The starting design is a 70-residue helical minibinder directed at a winged helix-turn-helix transcriptional regulator from Klebsiella.

Target sequence: MEETGKTAAGKSPLSSKNEILSGCQAQTIFNHITSKWGVKTIIVLMQGELRFSQLKRHLHNITDRMLIKTLHELEEDGLICREFNETERNKAFYSLSSEGNELAVILKSVTEWVQSFSTRSS

Starting binder sequence: MREILRIARRNAEAAARDDERARRRFMRELLREARRQGSPRAELIALGFILTAAQDPELFERFYRAVENQ

The predicted pose of the binder on its target:
Amino acid sequence: MEETGKTAAGKSPLSSKNEILSGCQAQTIFNHITSKWGVKTIIVLMQGELRFSQLKRHLHNITDRMLIKTLHELEEDGLICREFNETERNKAFYSLSSEGNELAVILKSVTEWVQSFSTRSS
Amino acid sequence: MREILRIARRNAEAAARDDERARRRFMRELLREARRQGSPRAELIALGFILTAAQDPELFERFYRAVENQ
């Protein structure tokens, strides 16, 4: 920083610094999305809410540890929600947030464009 | 486009060896290079490489060759 040093956390001068950190946080979110399982998890959740075991079946060969990590990162990023329904309180369900759903549509479209581009070029 | 292809290859190689630090660095370089070229096509191509490099290496390779042959 910057000249905010004397002010308590939450003061306005830190807002400019937080905006810079938000740019780094946006890059961090992008790093999570582009990792091995990020996009696939987001796209699979377009079909609706799924339990951990259902996600694991859709994401062939993902380990429990990798799926836990991926879900945690996407939840921290605000792209998915973890909830418990009334009938199965011991099992979490995962779904796209509003922002996650908007992003999923875009990601699917880009992936399909890449596939189309790749098949028609020679 | 040659520079985009070069950086995209390095990004994919880093992803293949699970080198997250390098993958993230080359991803940033790829986006910066695409912006320097100043065309929406270059940015979309860079995004296509970034989205496939780690999660679908076979699609990445087909896309890479398709772009290279343009």

All structures and effects described here come from computational prediction and assessment of the interface, not from measurement. Residues belong to the binder unless labelled as the target's.

Binder helix 2 lies against target F30, N31 and T34, and helix 3 against target F30, L107, V110 and W113. The following loop meets target K36, V39 and K40, while helix 4 covers target W113, V114 and F117. Each round mutates the best design so far, called the parent.

## Round 1

L51I+A54I+L59M alters residues touching target L107/V110, K36 and V114/Q115, respectively. The mutant should bind less avidly than the parent. Those contacts persist and I54 adds target T34, but R23 loses its hydrogen bonds to target N31 and T34, which may outweigh the added packing.

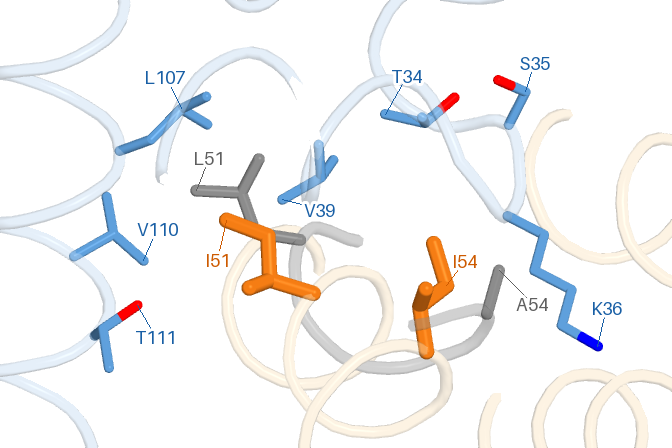
L51I and A54I near target T34, K36, L107 and V110, with old side chains gray, new ones orange and target residues blue. Only one of the repeated predictions is pictured each time, with dashes for its possible hydrogen bonds; a bond that most other predictions lack is treated as absent in the text.

## Round 2

A54V+Q55V changes the loop, where both residues touch target K36 and Q55 also engages target V39 and K40. Predicted affinity falls. V54 gains target V39 and a backbone hydrogen bond to target K40, but V55 keeps only target V39, so the lost glutamine contacts may matter.

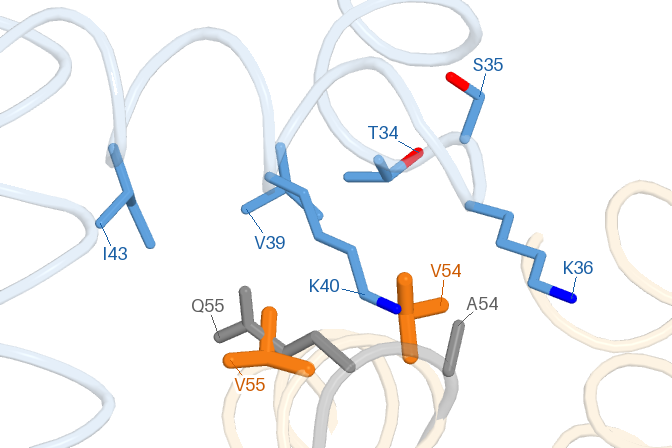
Q55V and A54V near target K36, V39 and K40, with the old binder overlaid on the new pose.

## Round 3

A54H+Q55D+F63I changes the same loop along with F63, which nestles against target W113, V114 and F117. Binding is predicted to be severely impaired. No reliable pose emerges, although removing a ring from this aromatic patch is a plausible cause.

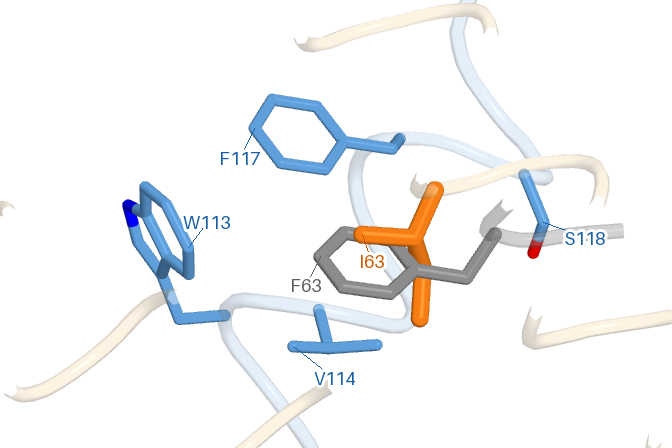
F63I beside target W113, V114, F117 and S118.

## Round 4

In M27F+N69Y, the methionine contacts target F30, N31 and T34, while N69 has no steady partner. The modelled association deteriorates. F27 misses target T34, I50 loses target F30, and Y69 only grazes target S121. A rigid ring may fit here less well than flexible methionine.

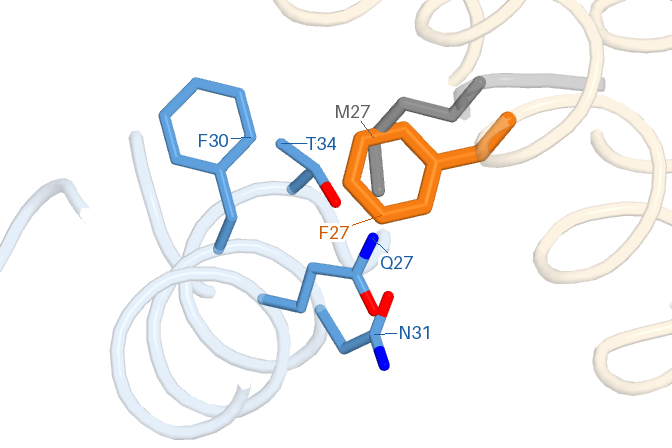
M27F beside target Q27, F30, N31 and T34.

## Round 5

I45T+L59N replaces I45, which brushes target W113, and L59, which rests on target V114 and Q115. The mutant should bind far less avidly than the parent. Its placement is uncertain; polar side chains may weaken hydrophobic packing at the interface or within the binder.

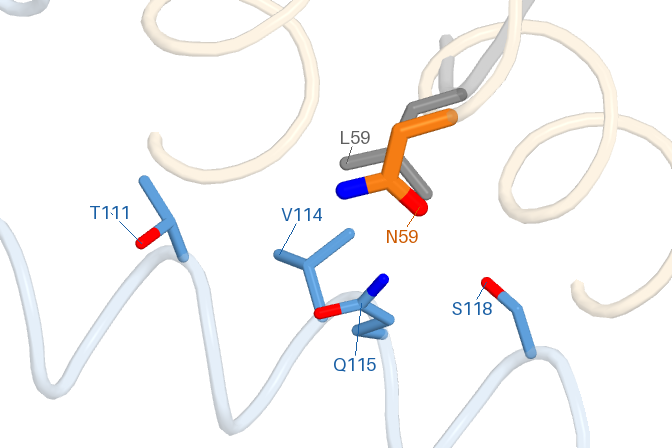
L59N beside target T111, V114, Q115 and S118.

## Round 6

L44M+Q55D+F63L alters L44 on target W113, Q55 on target K36/V39/K40 and F63 on the aromatic patch. Predicted affinity declines. M44 keeps its partner, but D55 retains only target K40 and L63 loses target W113, suggesting that the smaller side chains cover too little surface.

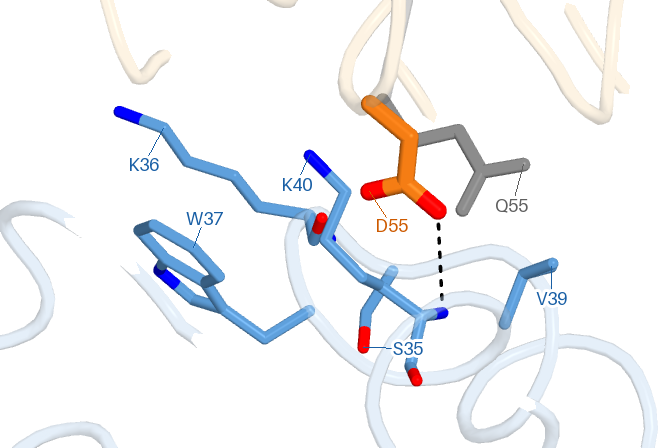
Q55D beside target K36, V39 and K40.

## Round 7

F63Q+Q70E changes two neighbors of target F117, with Q70 also hydrogen-bonded to target S121. The computed verdict is severe impairment. No dependable complex results, and polar glutamine is probably a poor substitute for phenylalanine on a hydrophobic surface.

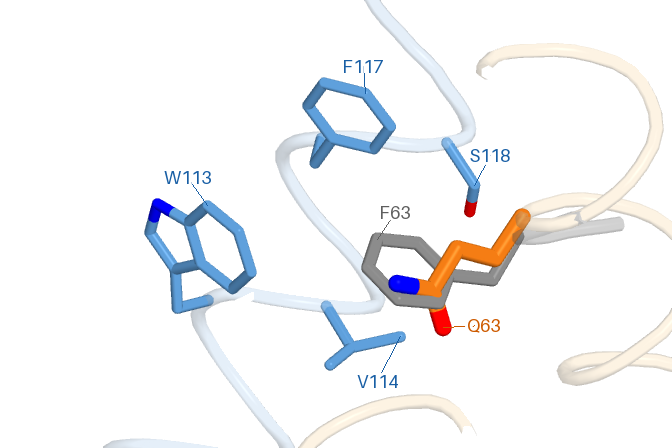
F63Q beside target W113, V114, F117 and S118.

## Round 8

In A12G+T52I+A54Y, A12 has no steady contact, T52 skims target V114 and A54 touches target K36. The modelled association improves, and this variant becomes the parent.

I52 now packs against target V114, Y54 spans target S35 and K36, and D18 forms a salt bridge with that lysine. These gains plausibly outweigh the contacts lost by R23 and M27 with target N31 and by Q55 with target V39, though no single mutation can be credited.

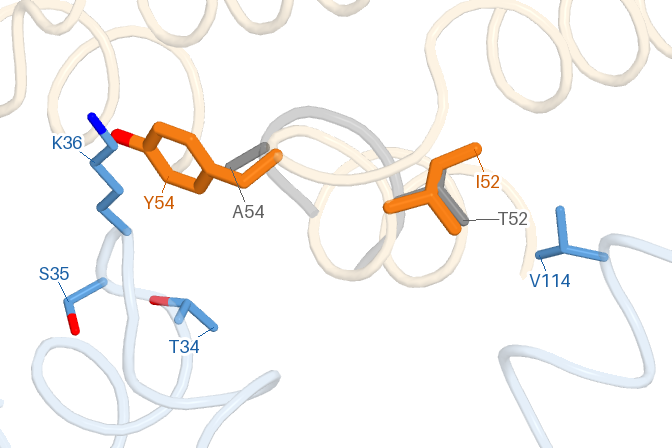
A54Y and T52I near target S35, K36 and V114, with the old binder overlaid on the new pose.

## Round 9

A16E+I52V+F63M changes A16, which lacks a steady partner, I52 on target V114 and F63 on the aromatic patch. The mutant should bind much less avidly than the parent. Its contacts cannot be assigned, but reduced hydrophobic cover around target V114 could contribute.

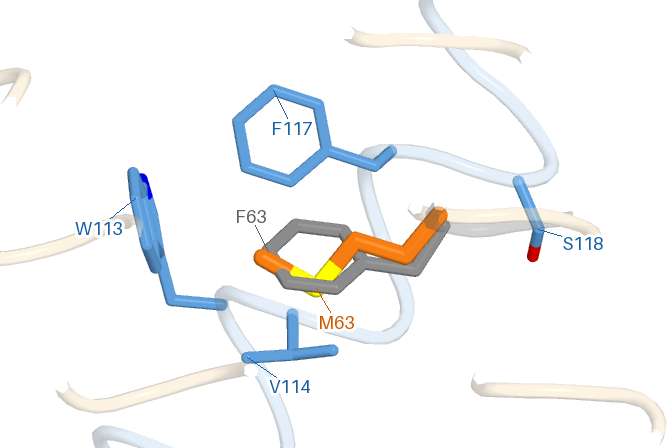
F63M beside target W113, V114, F117 and S118.

## Round 10

L44F+F63A alters two residues that lie against target W113. Predicted affinity drops sharply. No trustworthy pose is found, suggesting that a ring at position 44 cannot replace the one removed from position 63.

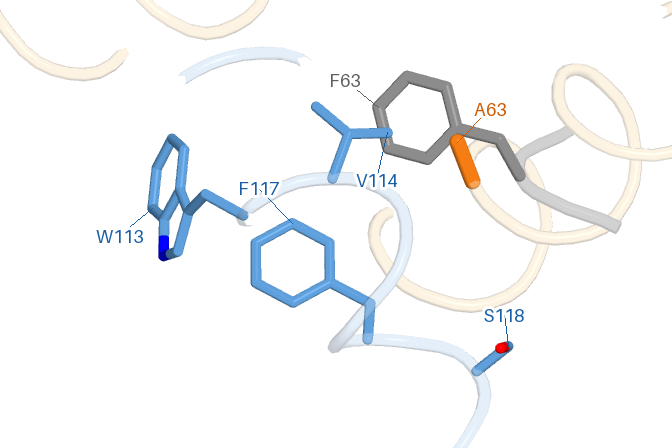
F63A beside target W113, V114, F117 and S118.

## Round 11

R23I+I45A+F63N replaces R23, hydrogen-bonded to the backbone of target T34, together with I45 and F63 near target W113. Severe impairment of binding is expected. The pose is unresolved, perhaps because a hydrogen-bond donor and hydrophobic bulk disappear together.

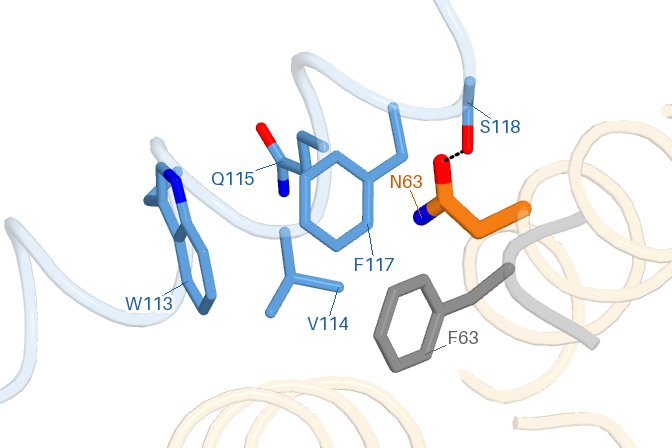
F63N beside target W113, V114, F117 and S118.

## Round 12

F63V+N69M changes F63 on the aromatic patch and the unengaged N69. The modelled association deteriorates greatly. V63 reaches only target V114, which I52 and L59 both lose, and M69 finds no steady partner. Valine appears too short to span the patch.

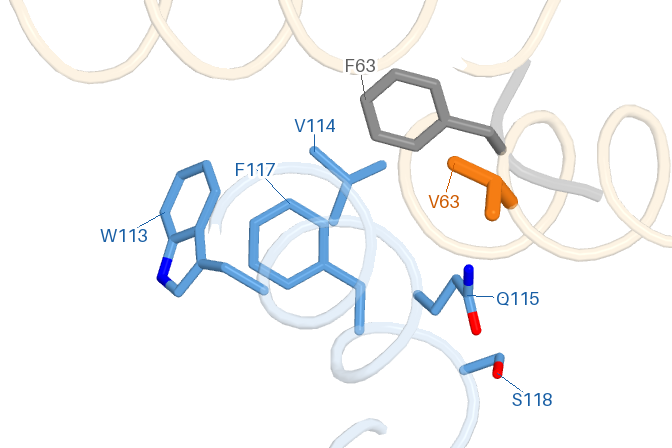
F63V beside target W113, V114, F117 and S118.

## Round 13

I45L+R62L alters residues in marginal contact with target W113 and S118, respectively. The mutant should bind far less avidly than the parent. Both leucines remain peripheral, with L45 also brushing target F117, so the contacts do not explain the loss.

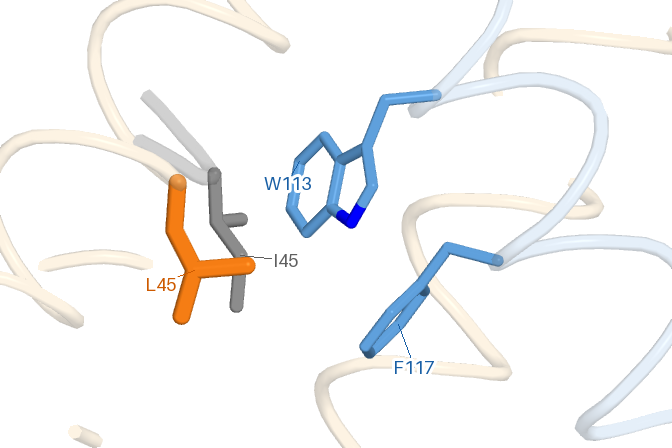
I45L beside target W113 and F117.

## Round 14

In R41E+Y54R, R41 grazes target F117 and Y54 lies on target S35 and K36. Predicted affinity falls steeply. E41 makes no steady contact, R54 trades the tyrosine's packing for a hydrogen bond to the backbone of target T34, and the D18 salt bridge disappears. A positive charge near target K36 may be unfavorable.

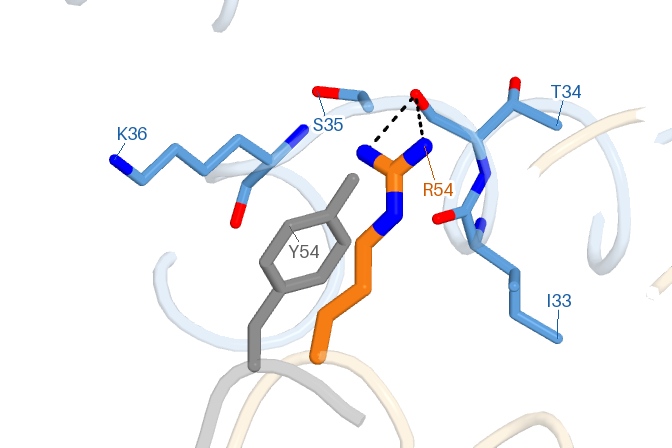
Y54R beside target I33, T34, S35 and K36.

## Round 15

I4L+Q55F changes I4, which has no steady contact, and Q55, which in this parent only skims target T111. The computed verdict is improvement, and both mutations are carried forward. L4 stays unengaged while F55 packs against target V39, K40 and T111, making the added nonpolar contact the likelier cause.

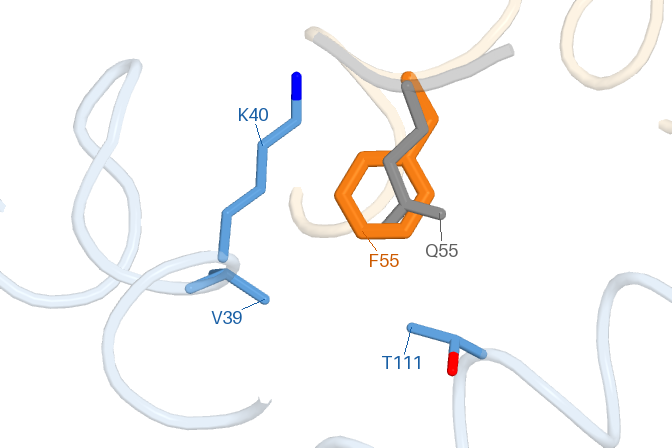
Q55F beside target V39, K40 and T111.

## Round 16

R24Y+L44N+L47I alters R24, which touches target N31 near the like-charged target K69, and leucines on target W113 and F30/V110, respectively. The modelled association worsens greatly. No reliable arrangement emerges; disrupted leucine packing may outweigh any relief of charge repulsion.

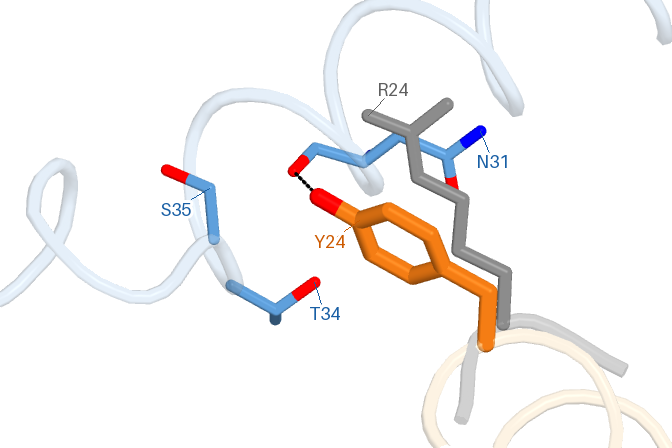
R24Y beside target N31, T34 and S35.

## Round 17

L31Q+F63H replaces L31 on target F30 and F63 on the aromatic patch. The mutant should bind much less avidly than the parent. It cannot be placed with confidence, possibly because both hydrophobic contacts become more polar, even though histidine preserves a ring.

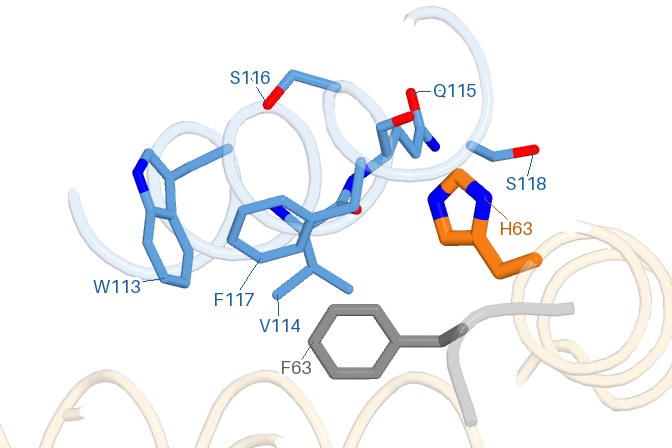
F63H beside target W113, V114, F117 and S118.

## Round 18

R41E+F55E changes R41, at the edge of target F117, and F55 on target V39, K40 and T111. Predicted affinity rises, and the variant becomes the parent.

E41 remains marginal and E55 only brushes target K40. L51 gains target T111, while D18 loses packing against target K36 and Y54 loses a backbone hydrogen bond to target K40. These contacts do not readily explain the gain. Added negative charge may suit the target's lysines, although R41E also accompanies the loss in round 14.

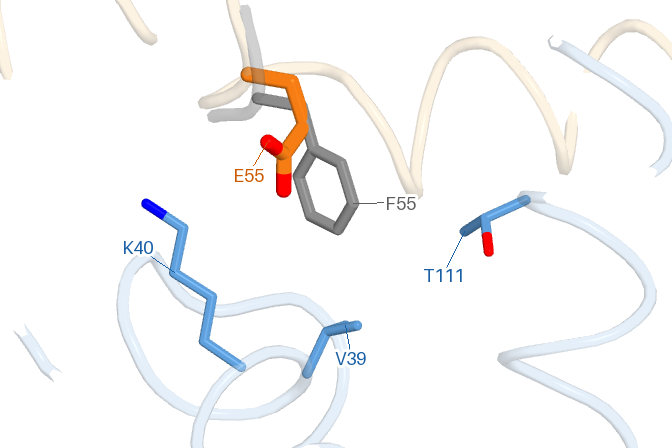
F55E beside target V39, K40 and T111.

## Final design

The best design is the round 18 variant, I4L+A12G+R41E+T52I+A54Y+Q55E relative to the start. It is predicted to bind far better than the starting design, with a confidently modelled interface.

Final binder sequence: MRELLRIARRNGEAAARDDERARRRFMRELLREARRQGSPEAELIALGFILIAYEDPELFERFYRAVENQ

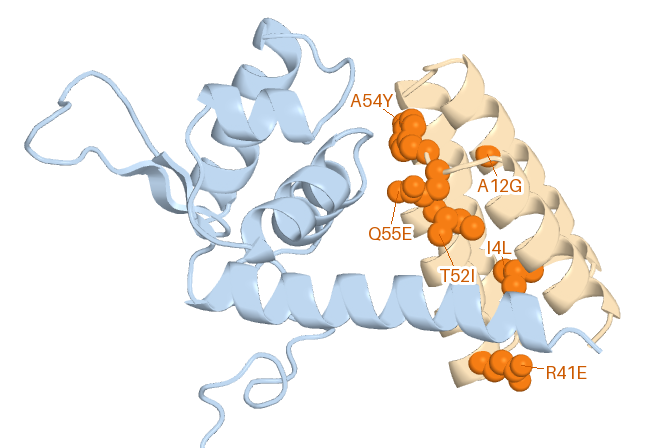
The final complex, with the target pale blue, the binder pale orange and side chains that differ from the start as orange spheres.

The predictions favor a broad hydrophobic face: M27 and L31 on target F30, leucines 44, 47 and 51 around target V110, L59 on target Q115, and F63 across target W113, V114 and F117. Every variant that replaces F63 fares worse, the leucine variant least so, although each carries other mutations too.

Around this face, they favor isoleucine at position 52 against target V114 together with tyrosine at 54 against target S35 and K36. An acidic residue at 18 pairs with target K36, and arginine at 23 hydrogen-bonds to the backbone of target T34. Position 55 follows no simple rule, since phenylalanine and glutamate appear in gains, but valine and aspartate in losses. The predictions disfavor combinations that put arginine at 54, shrink F63, or introduce polar side chains at positions 31, 44, 45, 59 or 63.